The target is a HEPN AbiU2-like domain-containing protein from Cohnella faecalis.

Target sequence: MQAGLCGLFGDNQRECLKEFREGGMNKVTKETSQLTQYVILMQVEVIQLLEDFAVWLGFKDDKFKKVSEQTIPTISKAIRQSLLTNILISTCKLYEYPGRNTANVSLRRFLDYFKQNFDKIVQSPVHKNLTIADIEDDLEKIDELNKAITSTFNLRNKILGHIDINYIGDAGKHLADSVRSRDSLLKLINTAAVIIQKHMKPLMCGDLIYPATVASEIKVLKKSLKDYM

Starting nanobody, numbered sequentially along its chain: QVQLVESGGGLAQAGGSLRLSCAASGRDANLNAMAWFRQPPGKEREFVAAGSRSGGTIYYADSVKGRFTISRDNAKNTVYLQMNSLKPEDTAVYYCAAINIPVGPNEELYLYWGQGTQVTVSS

A model of the two together, with the target as the first chain:
């Protein structure tokens, strides 16, 4: 009952939001409040992304596919395609460069805001233990991923933007793009989780909560499908 | 960048024990998922065990369940594999792997890999 009301938030994240509103409002600047909201919003996005990615990889696993293609091929394909779409949208949102017409909270928007307002934010008791070097280190990690970011944006555009006559007729190229895109996605998702985890701790939000049950659920589903065969 | 260094491999008799260690170092070495994989001679690399940073999520391959135990020392960013009741079939190169995403048994989930350590179990 109450677990359904927590939706995209775990109990720790929900409690962190509550404690921030009640305890932090007396002593924080506008800039600290805004930064905390960025972290909370990105945390929600990253948790959902980690779950979607884990499920997508489970459905793509060759041992699972061998069973699912003989039992639920249409459902398995639909799930993989829908998850890839969500993964691409969410990953691209996290790595968008700040722009004139975007309202998305991205890693770079968060880090730029923190850097620009650093002196005001670190006056807050909540953010005491962070340094400008921590922010610059995170920006450097993002800059080092430019190739993976570009590759992932290109894949999103090809899958979501329009029917691409060259893409439709090239099954071998599609498979190669999928493997290369998995490696790029893994790097981007890992780095997003690293950055968000680093910034959650000063907010007294605890550690990032990783979905724990996906691998065991995939194993159960595979066994059930085998039994059905 | 994260570096993983395995240690503790070597020669053991059937029925014996070995303890493998894998130390993570570098910036951001505090990773959620740490795992052990192994590659037996002439076979593909296979999953052995994996665990989360909290210890709340642990997976074992069926072939090692009850004999092998994965554990972590988060203060040292080190994962261990206690291997008891060793069999000749446990002979393999053992690889440590890690990533900061959810724990799972698929090797494609892992970005950081050690160089491997040889474990040989004689009959």
């Amino acid at each position: 009952m109450q677990a359904g009301l927590c939706g995209l938030f775990g109990d720790n994240q929900r409690e962190c939001l509550k404690e921030f509103r009640e305890g932090g409002m007396n002593k924080v600047t506008k800039e600290t409040s805004q930064l905390t909201q960025y972290v909370i919003l990105m945390q929600v996005e990253v948790i959902q992304l980690l779950e979607d990615f884990a499920v997508w990889l489970g459905f793509k696993d060759d041992k699972f596919k061998k069973v699912s293609e003989q039992t639920i091929p249409t459902i398995s394909k639909a799930i993989r395609q829908s998850l890839l779409t969500n993964i691409l949208i969410s990953t691209c949102k996290l790595y968008e460069y700040p722009g004139r017409n975007t309202a998305n909270v991205s890693l770079r928007r968060f880090l730029d805001y923190f850097k620009q307002n650093f002196d005001k934010i670190v006056q807050s008791p909540v953010h005491k233990n962070l340094t400008i070097a921590d922010i610059e280190d995170d920006l450097e990690k993002i800059d080092e991923l430019n190739k993976a970011i570009t590759s992932t944006f290109n894949l999103r555009n090809k899958i979501l933007g329009h029917i691409d006559i060259n893409y439709i007729g090239d099954a071998g190229k599609h498979l190669a793009d999928s493997v290369r895109s998995r490696d790029s996605l893994l790097k981007l998702i890992n780095t997003a989780a690293v950055i968000i985890q680093k910034h959650m701790k000063p907010l007294m939000c605890g550690d990032l909560i990783y979905p724990a049950t996906v691998a065991s659920e995939i194993k159960v589903l595979k066994k059930s499908l085998k039994d059905y065969m | 960048q994260v570096q993983l260094v395995e240690s503790g491999g070597g020669l053991a008799q059937a029925g014996g024990s070995l303890r493998l260690s894998c130390a993570a170092s570098g910036r951001d070495a505090n990773l959620n998922a740490m795992a052990w994989f192994r590659q037996p001679p002439g076979k593909e690399r296979e999953f052995v065990a994996a665990g989360s940073r909290s210890g709340g999520t642990i997976y074992y391959a069926d072939s090692v369940k009850g004999r092998f135990t994965i554990s972590r020392d988060n203060a040292k960013n080190t994962v261990y594999l206690q291997m008891n009741s060793l069999k000749p079939e446990d002979t393999a190169v053992y690889y440590c792997a890690a990533i900061n995403i959810p724990v799972g048994p698929n090797e494609e989930l892992y970005l950081y890999w050690g160089q491997g350590t040889q474990v040989t179990v004689s009959s």

Every structure and outcome described here is computed from a model of the interface, and none is measured.

What does P102N do to a binder whose CDR3 proline rests against target L50, Y210 and P211?

Result: The candidate ranks better and becomes the parent for the next replacement. N102 only grazes target L208 and Y210, but the pose shifts. Binder N100 trades a hydrogen bond to target Y210 for one to N190, and binder L109 reaches target F53. Removing the rigid proline may let the loop settle more favorably.

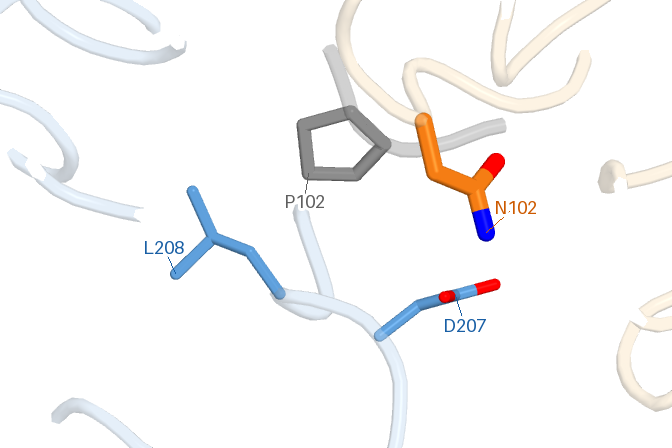
P102N near target D207 and L208, with the old binder laid onto the new pose, the old side chain gray, the new one orange and target residues blue. These views use one predicted model apiece and draw its polar contacts as dashes; the text counts only contacts that most of the models share.

In CDR3, L109 now contacts target F53 and Y210, while L111 lies against target L186 and K187. How does L109F/L111W fare?

Result: It ranks far worse, and the parent stays. The model cannot place this binder reliably, so there are no new contacts to interpret. One or both aromatic rings may be too bulky for the space a leucine fills.

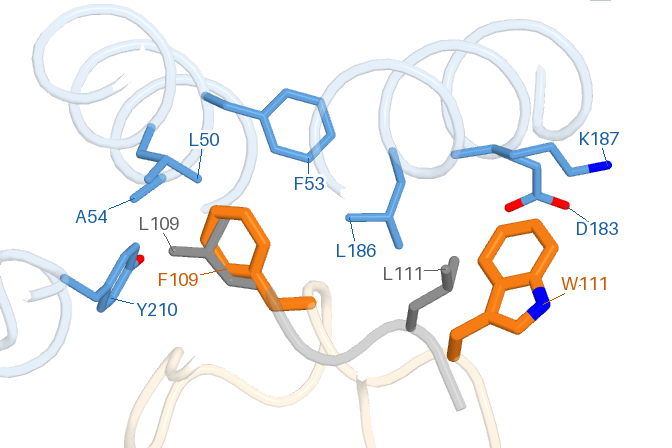
L109F/L111W with target L50, F53, A54, D183, L186, K187 and Y210.

Binder N100 hydrogen-bonds to target N190 and touches V194, and binder L109 still meets target F53 and Y210. What follows from N100H/L109M?

Result: The pair is predicted to strengthen binding and is carried forward. H100 keeps the asparagine's contacts, M109 adds target L57, and framework E44 gains a salt bridge to target K63. Flexible methionine plausibly fits this hydrophobic patch well, although neither replacement is tested alone.

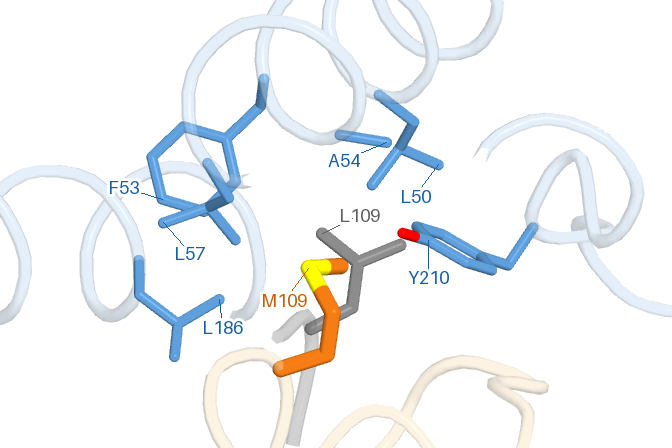
L109M among target L50, F53, A54, L57, L186 and Y210.

What about N32D/V103I, where CDR1 N32 brushes target D207 and CDR3 V103 leans on target Y210?

Result: The calculation strongly disfavors it. I103 still touches Y210 and D32 has no stable partner, while the parent's backbone hydrogen bond between binder N102 and target Y210 disappears. The larger isoleucine may displace the loop, or the new negative charge may be unwelcome near D207.

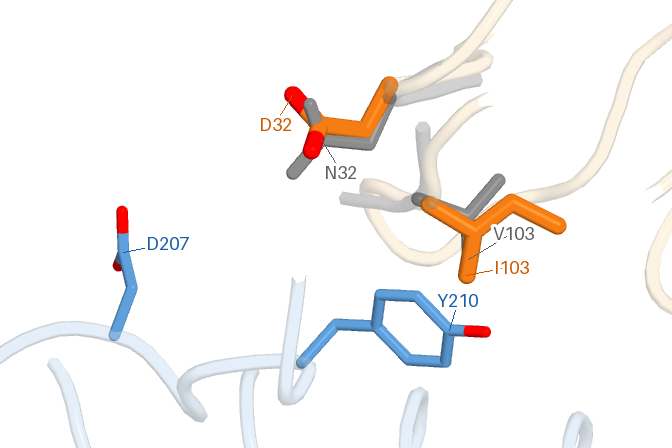
N32D/V103I with target D207 and Y210.

CDR1 R27 forms salt bridges with target D137, E140 and E144, and CDR2 Y59 just reaches target A212. How does R27S/Y59F compare with the parent?

Result: This candidate is less likely to bind, by the model. F59 settles against A212, but S27 makes no lasting contact. The salt bridge from binder D28 to target K141 also goes, as does binder N102's backbone bond. Losing a positive charge beside an acidic patch is the likely cost, though the two replacements are not separated.

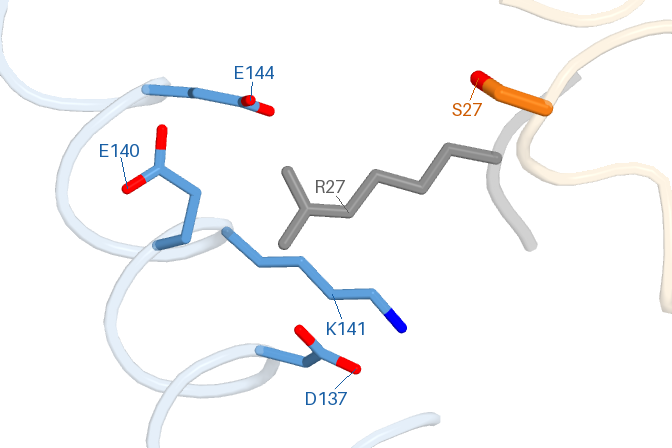
R27S with target D137, E140, K141 and E144.

Binder M109 sits against target F53, L57 and Y210. What happens with M109A alone?

Result: The replacement is predicted to weaken binding. Alanine only skims target L57 and L186, the pose shifts, and the links from binder E44 and N102 to target K63 and Y210 are lost. A methyl group appears too short to fill the hydrophobic patch.

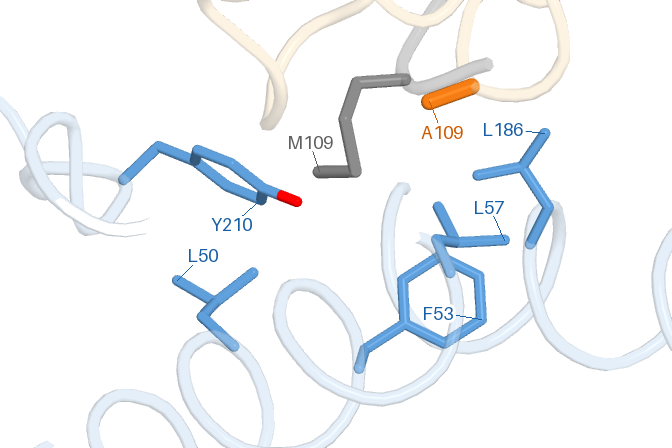
M109A with target L50, F53, L57, L186 and Y210.

Binder N32 lightly touches target D207, while S54 in CDR2 has no regular partner. Where does N32L/S54N rank?

Result: It ranks better and becomes the parent. L32 makes no steady contact and N54 only brushes D207. Elsewhere, binder R53 gains a salt bridge to target D207, binder R27 meets target K141, and the backbone of binder H100 bonds to target Q197. The benefit seems indirect, perhaps through loop positioning, and cannot be assigned to either replacement.

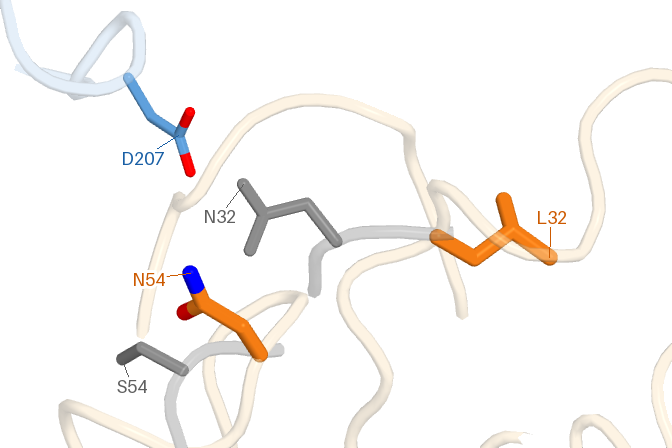
N32L/S54N beside target D207.

In this parent, M109 contacts target F53 and Y210, and its neighbor Y110 grazes target L186. What does M109A/Y110F do?

Result: The pair is predicted to diminish binding. F110 grazes L186 much as tyrosine does, but A109 gives up both aromatic partners, and binder H100 loses its bond to target Q197. New contacts elsewhere, including binder P105 with target A215, apparently do not make up for the shorter side chain.

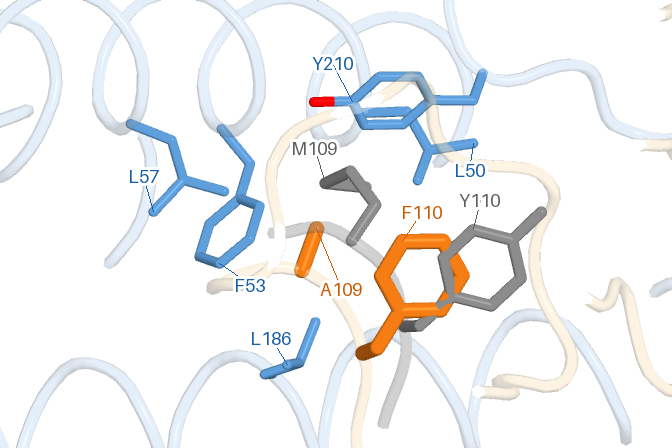
M109A/Y110F with target L50, F53, L57, L186 and Y210.

Neither L31 in CDR1 nor I58 in CDR2 touches the target consistently. What is the effect of L31T/I58T?

Result: The candidate ranks worse. Neither threonine engages the target, and binder M109 even regains target L57, so the contacts do not explain the outcome. The original hydrophobic residues may help support the binder's own loops.

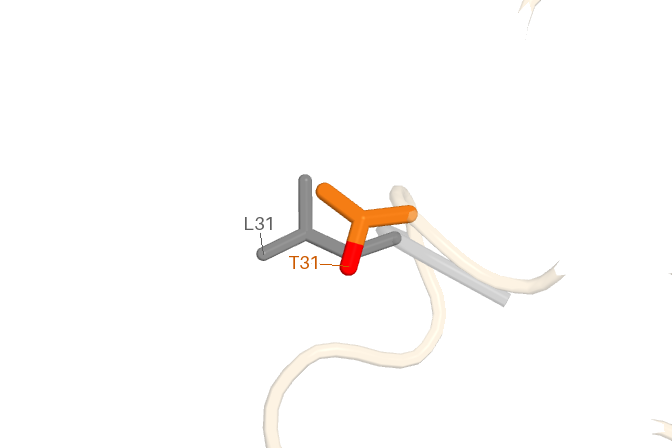
L31T, with no target residue close enough to be drawn.

How does I58T/M109A fare, given that binder I58 has no steady partner and M109 rests on target F53 and Y210?

Result: It is disfavored by the calculation. T58 finds no partner, and A109 keeps Y210 but loses F53. This agrees with the cost of M109A alone, although I58T may contribute.

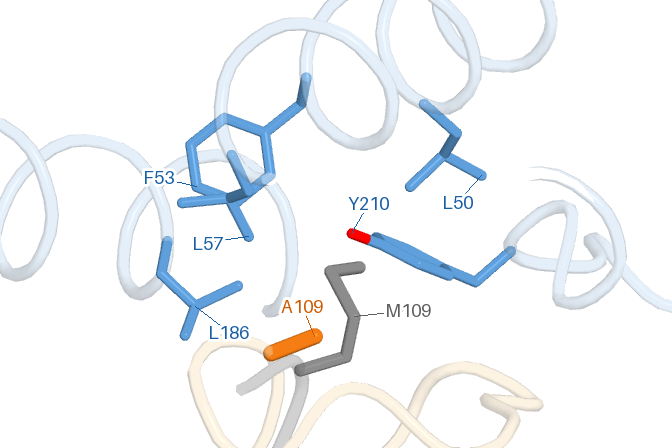
M109A amid target L50, F53, L57, L186 and Y210.

The backbone of binder N102 hydrogen-bonds to that of target Y210. What comes of N102D, which keeps the shape and adds a charge?

Result: Predicted binding is about unchanged, and the parent is kept. D102 lies near the like-charged target D207, and the backbone bond is no longer seen. Both changes look unfavorable, so the contacts do not account for this tolerance.

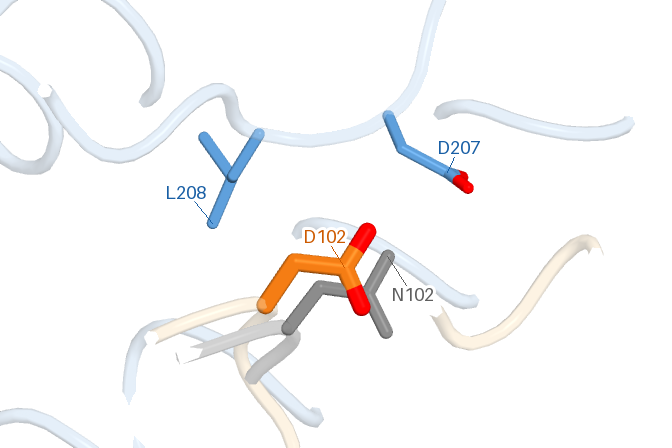
N102D near target D207 and L208.

CDR1 A33 has no stable contact with the target, and CDR3 Y110 only skims target L186. Does A33F/Y110F change the ranking?

Result: It ranks about the same, so the parent remains. Neither phenylalanine holds a target contact, though binder N102 now touches target I209. The rings probably lie too far from the target surface to matter much.

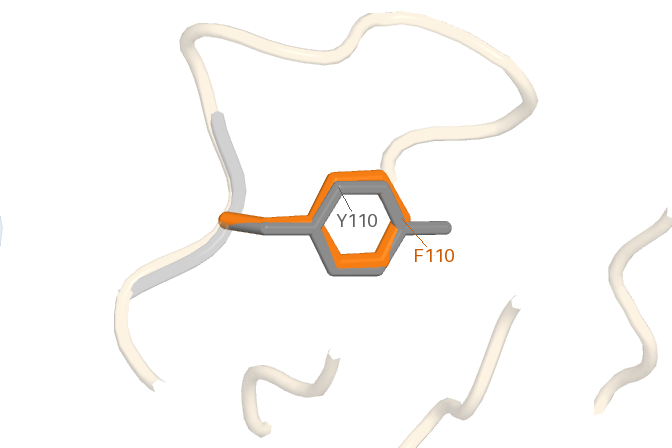
Y110F, with no target residue near enough to be shown.

In CDR3, I99 and L111 both lie against target L186 and N190, and L111 also meets target K187. What does the model make of I99L/L111D?

Result: The candidate is far less likely to bind, by the model, and has no reliable pose. Burying a charged aspartate against L186, near the acidic target D183, could be costly. The altered branching at binder position 99 may also play a part.

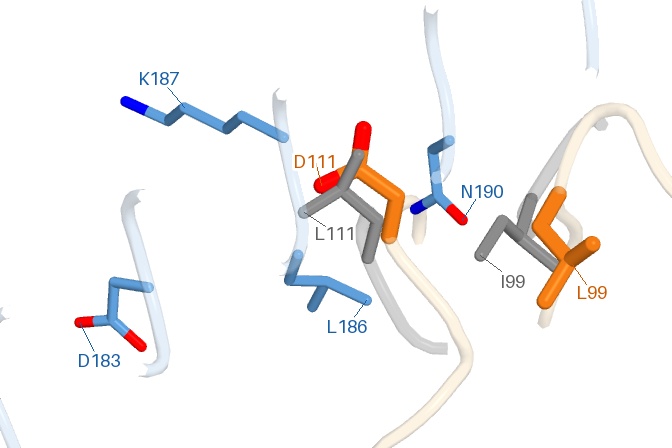
I99L/L111D with target D183, L186, K187 and N190.

CDR1 D28 forms a salt bridge with target K141 but also sits near the negative charge of target D137. How does D28Y balance out?

Result: It is predicted to weaken binding. Y28 hydrogen-bonds to target D138 and K198 and touches V194, but the salt bridge is gone. That charge pair may be worth more than the tyrosine's new contacts.

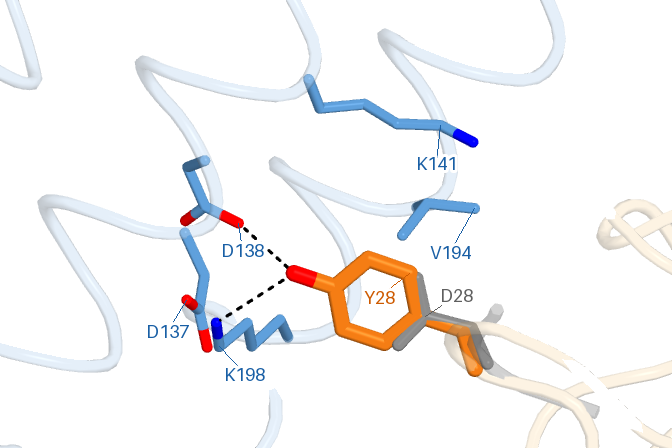
D28Y with target D137, D138, K141, V194 and K198.

The best design overall carries N32L/S54N/N100H/P102N/L109M and ranks far better than the start, with a confidently predicted interface.

Final sequence: QVQLVESGGGLAQAGGSLRLSCAASGRDANLLAMAWFRQPPGKEREFVAAGSRNGGTIYYADSVKGRFTISRDNAKNTVYLQMNSLKPEDTAVYYCAAIHINVGPNEEMYLYWGQGTQVTVSS

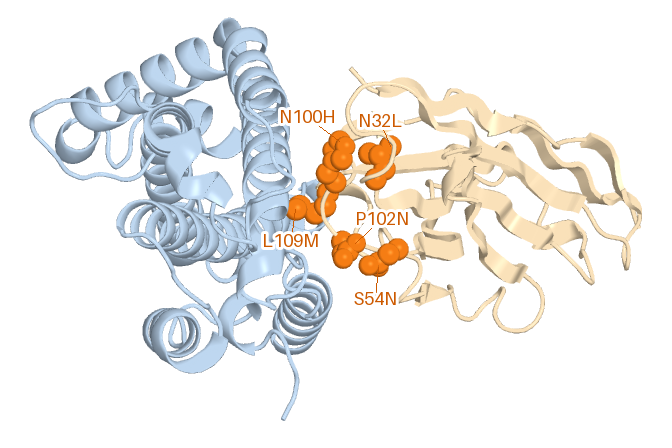
The whole final complex, with the target pale blue, the binder pale orange and side chains that differ from the start as orange spheres.

Against this target, the predictions favor a CDR3 with medium-sized hydrophobic side chains. Binder I99 and L111 cover target L186 and N190, binder I101 meets target L50, N190 and A193, and binder M109 rests on target F53 and Y210, with binder V103 and N106 also against Y210. Binder H100 adds hydrogen bonds to target N190 and Q197. At binder position 102, asparagine is favored over proline, and aspartate does about as well as asparagine.

Around this core, the favored design matches charges: binder R27 with target D137, E140 and E144, and binder D28, E44 and R53 with target K141, K63 and D207, respectively. Binder L32 and N54 are favored as a pair despite little direct contact.

The predictions argue against alanine at binder position 109 and tyrosine at 28, each tested alone. Paired replacements give less specific warnings. L109F/L111W, I99L/L111D and N32D/V103I carry the largest predicted costs, and the calculation also favors keeping R27 with Y59, and L31 with I58, even though the latter two make no steady contact with the target.